The starting design is an antibody Fv set against an FeS cluster biogenesis domain-containing protein from unclassified Dehalococcoidia. Every structure and effect described here is computed, and none rests on a binding measurement.

Target: MINVTEGAKKELERLLTTTVNWPEARLRLIDRGNGVLGMGVDIETPGDEIVEYEGKPVLVIEPRLANNQEGITLDVDETAGIVEIVIIEGARA

Starting design: VH: EVQLVESGGGLVQPGGSLRLSCAASGYTEDADQSNWVRQAPGKGLEWVGWIFETSGVTTYAADFKRRFTFSLDTSKSTAYLQMNSLRAEDTAVYYCAKLVLIFGQGNYYGLVWGQGTLVTVSS VL: DIQMTQSPSSLSASVGDRVTITCSASQDISKRLNWYQQKPGKAPKVLIYFASILGSGVPSRFSGSGSGTDFTLTISSLQPEDFATYYCQQSSSPPSTFGQGTKVEIK

Structure prediction before any mutation:
Amino acid sequence: MINVTEGAKKELERLLTTTVNWPEARLRLIDRGNGVLGMGVDIETPGDEIVEYEGKPVLVIEPRLANNQEGITLDVDETAGIVEIVIIEGARA
Amino acid sequence: EVQLVESGGGLVQPGGSLRLSCAASGYTEDADQSNWVRQAPGKGLEWVGWIFETSGVTTYAADFKRRFTFSLDTSKSTAYLQMNSLRAEDTAVYYCAKLVLIFGQGNYYGLVWGQGTLVTVSS
Amino acid sequence: DIQMTQSPSSLSASVGDRVTITCSASQDISKRLNWYQQKPGKAPKVLIYFASILGSGVPSRFSGSGSGTDFTLTISSLQPEDFATYYCQQSSSPPSTFGQGTKVEIK
């Protein structure tokens, strides 16, 4: 199960709105292999897990990725003086 | 940094075909949408269409749907615009623009534009 | 298709002037409208996302407003580098469409 904090949801909504301004567009969490995650832009596909911010879909996650990634949390970090989405891992291969 | 380079523009006769390329360099693993926009000399901007690179879903403006085709070569981080049955009114600078999202290291996102490539359709 | 109509098509102004450009949509697009600046020989540069959100690095003299069908770009105090052509673009419904442009010229 992939967890997304409210702070991360808010930042995902901001990213989507300020750069991708299509009503059907979502951010998509991408498995780049070997435990490395990335993010792209796509539309919803049947079976996706949908993450919402204040009722608005902002992130989609392929079911295999959602079920296989235990202990993963998307959160925000502001330590560098900018808002940055970060991955906090609790699981290892 | 992400950079986009269009190529493949040039002079072509009416009825001809041309393939434009939009090659991305830098950190492009997370770039996932390519847009094409054109501008005829002295005229405004016109959206041609887009492709979502992960799903392959495409959308075209109606005037282009039967004559223009988007495709991808993900192994080369390159998007293509195939233009067929070209007409004089297709003369324009063609821009590609990619949504770039760099996950990690101070997340960056935005629409990155190439420099454009000129297509001239003339006898 | 959603038609976007900009007004005026061109204008002449002096440095320091307040400039207002309008954009009207043929149907309700909520706030799904961007504003771009383009200088000759260059790619467009985004000024405003989502009707009113200032793009990164864009000076605060630029502002946008509106929702539904009527939108405004305002330059509060025109600077020499602001002489350019400005476009609005809707992204509510494919095909995405641009206004015809507004050329801002030195008086």

Numbering is sequential along each chain. Binder residues carry the prefix HC (heavy chain) or LC (light chain); all others belong to the target. CDR-H2 lies over Val41, Asp42 and Ile43, while CDR-H3 reaches Leu15, Thr19, Met39 and Ile85. The light chain meets the helix at Thr17 and Thr18 and the following loop at Asn21 and Trp22. Each step modifies the incumbent, the best design so far.

The first step changes HC Gln105 to Lys and LC Arg32 to Pro. The glutamine grazes Glu84, and the arginine rests against Asn21. Predicted binding is on par with the incumbent, which stays. The lysine finds no steady partner and the proline still meets Asn21, so little seems to be traded.

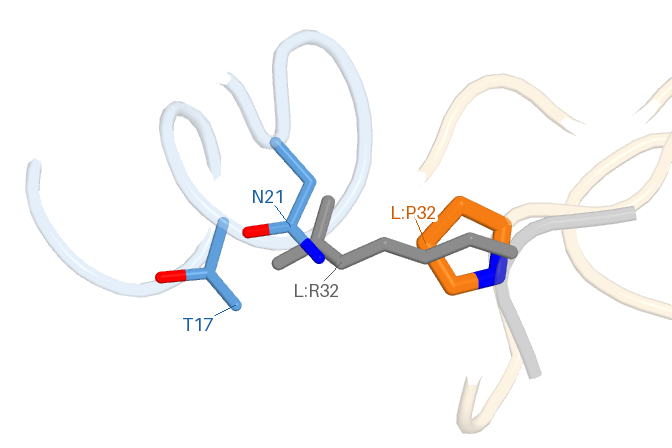
LC Arg32 to Pro near Thr17 and Asn21, with the old binder overlaid on the new pose (old side chain gray, new orange, target residues blue). The close-ups each come from a single predicted structure, whose polar contacts are dashed; the discussion ignores those that don't recur across predictions.

The next step pairs HC Asn107 to Ser with LC Tyr49 to Thr. The asparagine lies against Glu84 and Ile85, hydrogen-bonding to the latter's backbone; the tyrosine, a framework residue, covers Thr18. Engineered into the incumbent, the pair is predicted to preserve binding and is not kept. The serine loses steady contact, but the threonine bonds to the Thr18 backbone and LC Asn34 to Asn21, which may compensate.

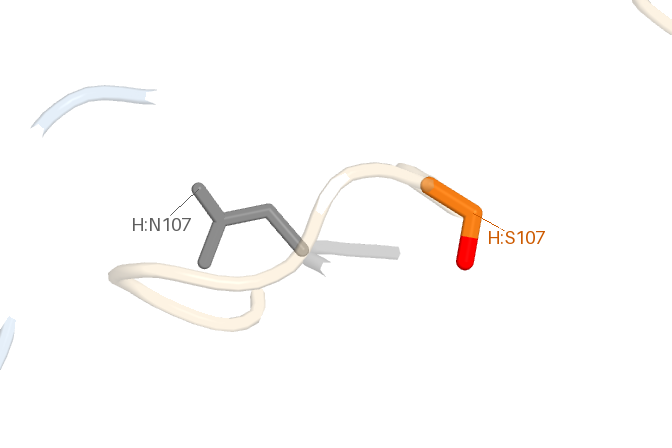
HC Asn107 to Ser, with the old binder overlaid on the new pose and no target residue close enough to draw.

Changing HC Tyr109 to Ala removes a CDR-H3 ring that leans on Leu15 and Thr19. No effect on affinity is expected, and the incumbent stands. Alanine only brushes those residues, while HC Asn107 gains a hydrogen bond to the Val83 backbone. The ring appears dispensable.

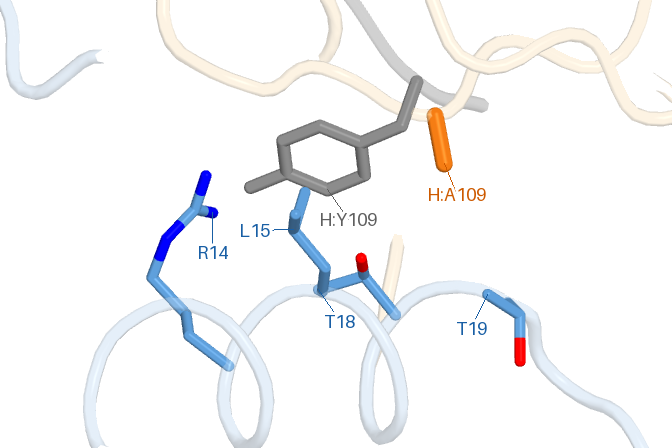
HC Tyr109 to Ala beside Arg14, Leu15, Thr18 and Thr19.

Next come HC Glu29 to Phe and HC Thr54 to Tyr. The old residues make only glancing contact, with Arg32 and Asp42 respectively. The computed verdict is a large gain, and this design becomes the incumbent. The phenylalanine has no steady target contact, whereas the tyrosine spreads across Arg28, Ile30 and Asp42 and hydrogen-bonds to Glu62. HC Ser55 adds a backbone bond to Asp42. A ring covering strand surface beyond threonine's reach is the likeliest explanation, although neither replacement is tested alone.

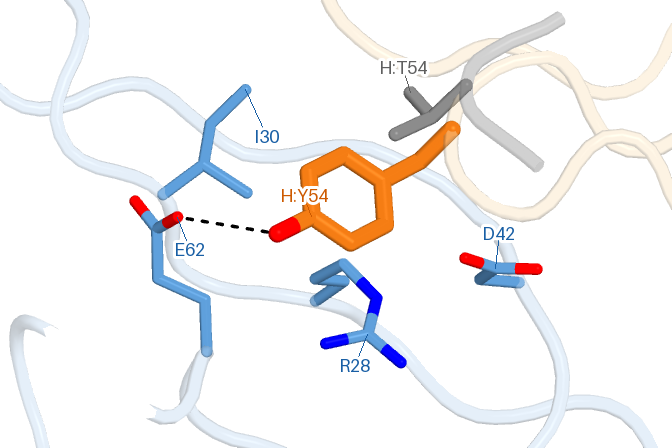
HC Thr54 to Tyr among Arg28, Ile30, Asp42 and Glu62.

Changing LC Phe50 to Tyr adds a hydroxyl to the CDR-L2 ring resting on Thr17. The variant is predicted to bind about as well and is set aside. The ring keeps its contact, and the hydroxyl finds no bonding partner on the target.

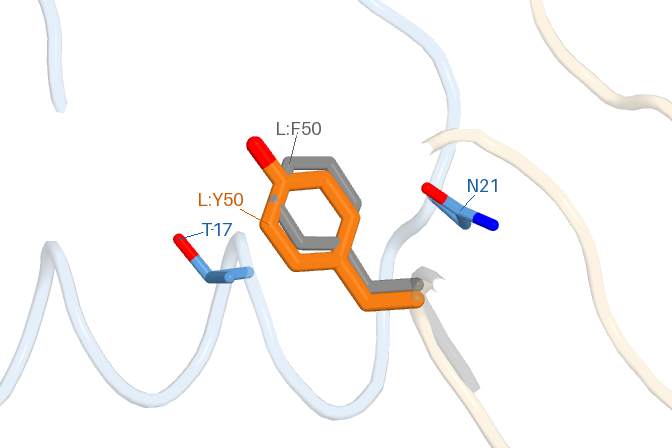
LC Phe50 to Tyr near Thr17 and Asn21.

The following step combines HC Tyr54 to Met, HC Val57 to Thr, LC Tyr49 to Leu and LC Ser91 to Thr. Beforehand, HC Tyr54 holds the patch just described, HC Val57 touches Ile43, LC Tyr49 covers Thr18 and Thr19, and LC Ser91 bonds to Asn21 beside Trp22. With these replacements, the complex is expected to form less readily, so all are dropped. Methionine retains Arg28 and Ile30 but loses Asp42 and Glu62, and HC Ser55 loses its backbone bond. Leucine scarcely reaches Thr18. Both threonines maintain their contacts, with LC Thr91 adding a bond to the Asn21 backbone. Losing the rings may be the cost, but the blame cannot be apportioned.

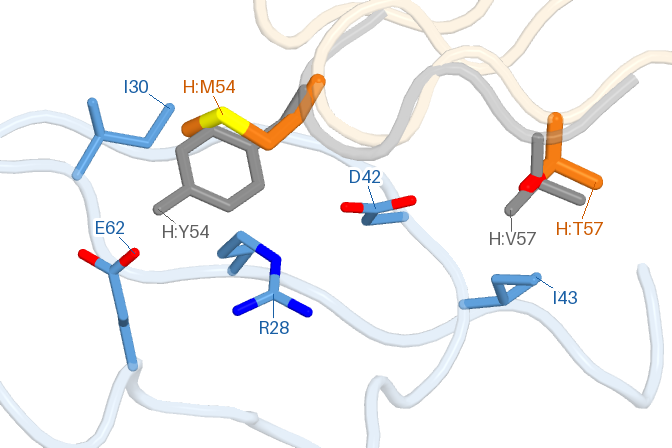
HC Tyr54 to Met and HC Val57 to Thr, with Arg28, Ile30, Asp42, Ile43 and Glu62.

Changing HC Leu99 to Ile reshapes a CDR-H3 side chain nestled against Thr19, Val20 and Val41. Binding is likely tighter by this prediction, and the variant becomes the incumbent. Isoleucine touches the same residues, while HC Phe103 picks up Leu37. Branching nearer the backbone may fit this largely nonpolar spot better or steady the loop, though the contacts alone do not settle the cause.

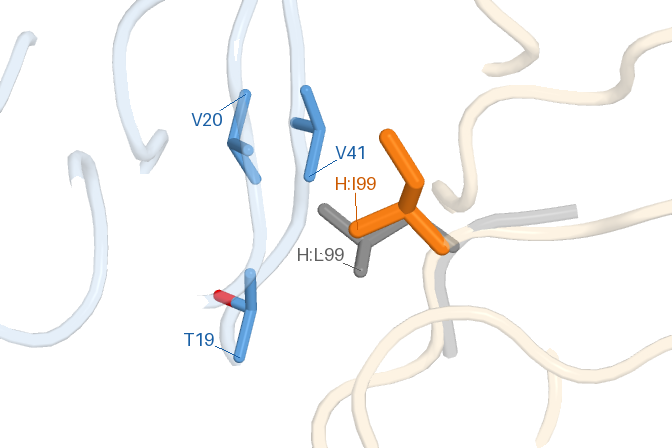
HC Leu99 to Ile against Thr19, Val20 and Val41.

The next step changes HC Ser55 to Met, at a CDR-H2 position that hydrogen-bonds to Asp42. Built into the incumbent, it loosens predicted binding and is discarded. Methionine reaches Thr45 but cannot offer the carboxylate a hydroxyl. The new packing apparently does not repay the lost bond.

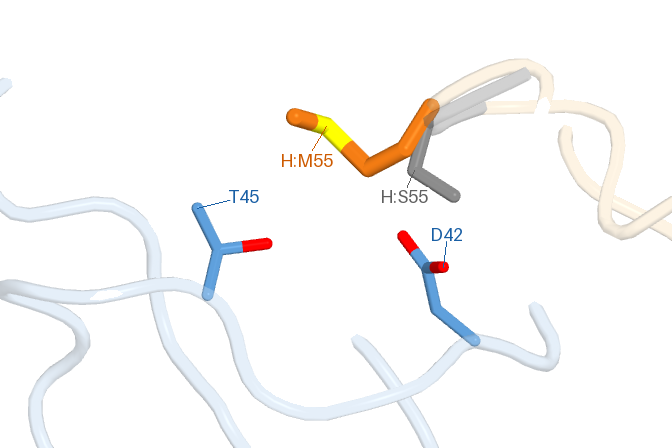
HC Ser55 to Met near Asp42 and Thr45.

Changing HC Trp50 to Ile shrinks a side chain lying against Trp22. The expected effect on affinity is negligible, so tryptophan stays. Isoleucine still meets Trp22 and HC Trp47 joins it, although contacts with Met39 and the Asn21 backbone lapse elsewhere. Nonpolar cover may be all this position needs to supply.

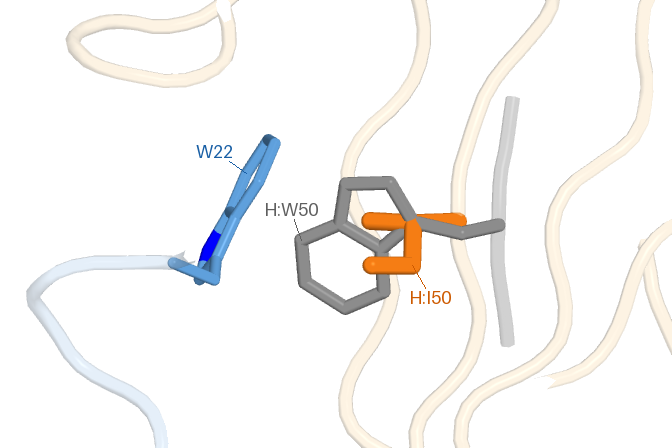
HC Trp50 to Ile beside Trp22.

The following step combines HC Gln105 to Pro, LC Arg32 to Tyr, LC Ser91 to Arg and LC Ser92 to Tyr. HC Gln105 skims Glu84, and LC Arg32 lies along Asn21 and Pro23, bonding to the Asn21 backbone. LC Ser91 touches Asn21, while LC Ser92 grazes Trp22 and Pro23. The modelled result is a gain, and the whole set enters the incumbent. LC Tyr32 now spans Asn21, Trp22 and Pro23, LC Arg91 bonds to the backbone of Val20 and Asn21, and LC Tyr92 rests on Pro23. The proline has no steady target contact. Arginine is a good donor for exposed carbonyls, and a fuller grip on this loop plausibly explains the gain, though no single replacement can claim it.

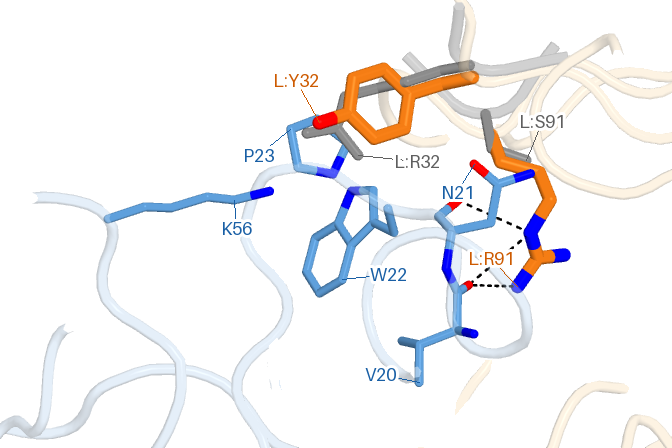
LC Ser91 to Arg and LC Arg32 to Tyr around Val20, Asn21, Trp22 and Pro23.

Next come HC Asp30 to Gln, HC Phe52 to Asn, LC Tyr32 to His and LC Ser93 to Tyr. The aspartate forms a salt bridge with the target's Arg32, and the phenylalanine contacts Trp22, Val41, Asp42 and Ile43. The tyrosine covers Asn21 through Pro23, and the serine brushes Trp22. This variant is predicted to bind far worse and is rejected. The salt bridge disappears, HC Asn52 offers only a bond to the Val41 backbone, and LC His32 only one to Asn21. LC Tyr93 just reaches Glu24. HC Ser55 also loses its backbone bond, and HC Val57 leaves Ile43. Hydrogen bonds seem a poor exchange for broad packing and a charge pair, but the individual costs are unknown.

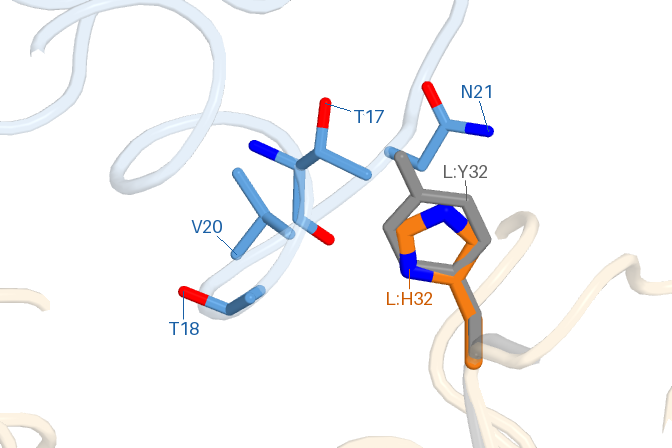
LC Tyr32 to His near Thr17, Thr18, Val20 and Asn21, with the old binder overlaid on the new pose.

Changing HC Leu101 to Val shortens a CDR-H3 side chain sitting over Gly40. The complex is expected to form as readily as before, and leucine is retained. Valine meets Met39 instead, and HC Phe103 gains Leu29 and Leu37. The loop seems to accommodate either aliphatic residue.

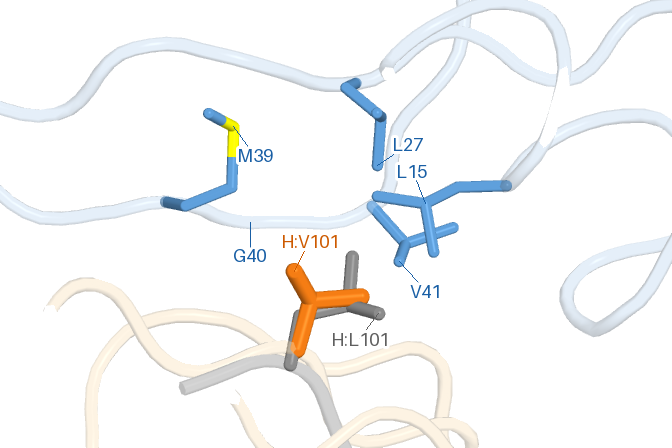
HC Leu101 to Val among Leu15, Leu27, Met39, Gly40 and Val41.

Changing HC Gly110 to Val adds bulk where CDR-H3 passes lightly by Thr19. Predicted binding is looser than the incumbent's, so glycine stays. Valine is no more engaged with Thr19, while HC Phe103 loses Ile85 and other loop residues gain contacts. These shifts do not clearly explain the loss; the loop may need glycine's backbone freedom.

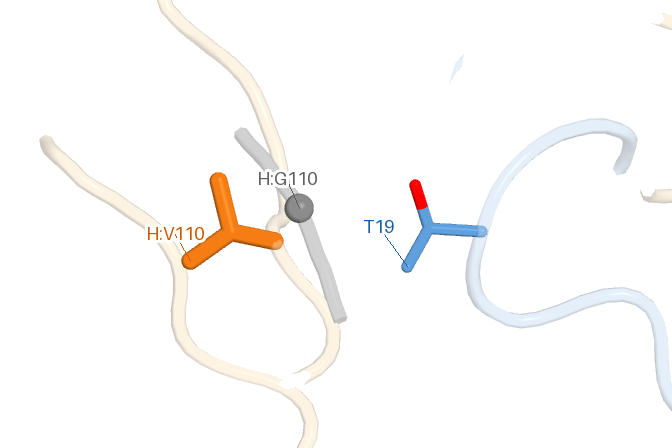
HC Gly110 to Val near Thr19.

Changing LC Tyr92 to Gly strips away the CDR-L3 ring on Pro23. Introduced into the incumbent, it preserves computed binding and is not adopted. Glycine hardly reaches Pro23, and HC Phe52 slips off Trp22. The tolerance suggests that this ring contributes little to the earlier gain.

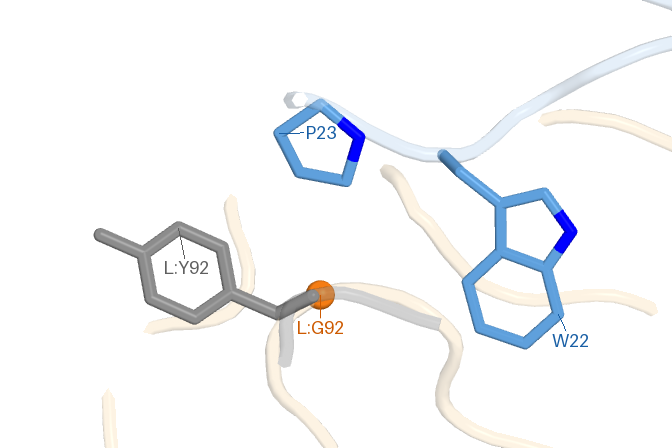
LC Tyr92 to Gly beside Trp22 and Pro23.

Changing HC Tyr54 to Phe removes the hydroxyl that bonds to Glu62 from the ring lying on Arg28 and Ile30. No appreciable effect on affinity is expected, and the incumbent remains. Phenylalanine keeps Arg28 and Ile30 while giving up Glu62, which suggests that the ring matters more than the hydrogen bond.

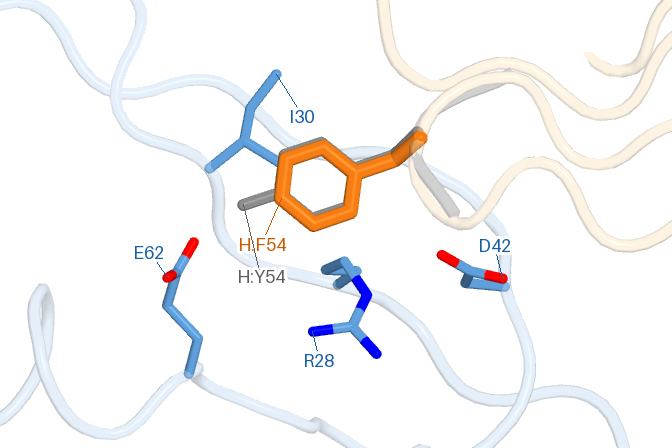
HC Tyr54 to Phe among Arg28, Ile30, Asp42 and Glu62.

The best design overall carries HC Phe29, Tyr54, Ile99 and Pro105 with LC Tyr32, Arg91 and Tyr92. It is predicted to bind far better than the start, with a confidently modelled interface.

Final design: VH: EVQLVESGGGLVQPGGSLRLSCAASGYTFDADQSNWVRQAPGKGLEWVGWIFEYSGVTTYAADFKRRFTFSLDTSKSTAYLQMNSLRAEDTAVYYCAKIVLIFGPGNYYGLVWGQGTLVTVSS VL: DIQMTQSPSSLSASVGDRVTITCSASQDISKYLNWYQQKPGKAPKVLIYFASILGSGVPSRFSGSGSGTDFTLTISSLQPEDFATYYCQQRYSPPSTFGQGTKVEIK

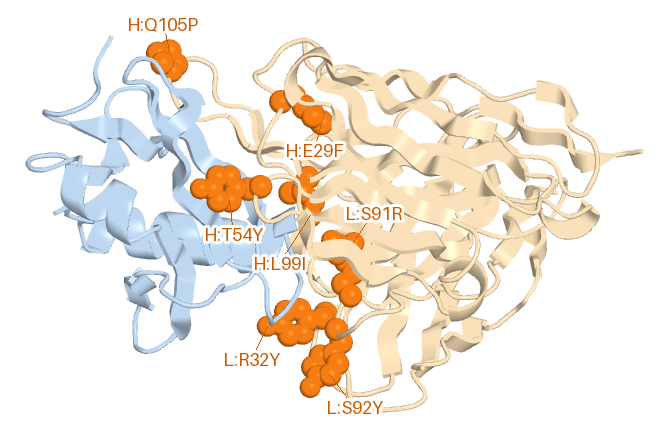
The final complex, with the target pale blue, the binder pale orange and side chains that differ from the start as orange spheres.

Against this target, the predictions favor an aromatic ring at HC 54 over Arg28 and Ile30, a small hydrogen-bond donor at HC 55 for Asp42, and isoleucine at HC 99 against Val20 and Val41. On evidence from combined replacements only, they also favor phenylalanine at HC 52 over Val41 through Ile43, an acid at HC 30 opposite the target's Arg32, and LC Tyr32 with LC Arg91 along the stretch from Val20 to Pro23. HC 50, 101 and 109 and LC 92 each tolerate a smaller side chain. The predictions discourage methionine at HC 55, valine in place of HC Gly110, and trading several broad contacts at once for isolated hydrogen bonds.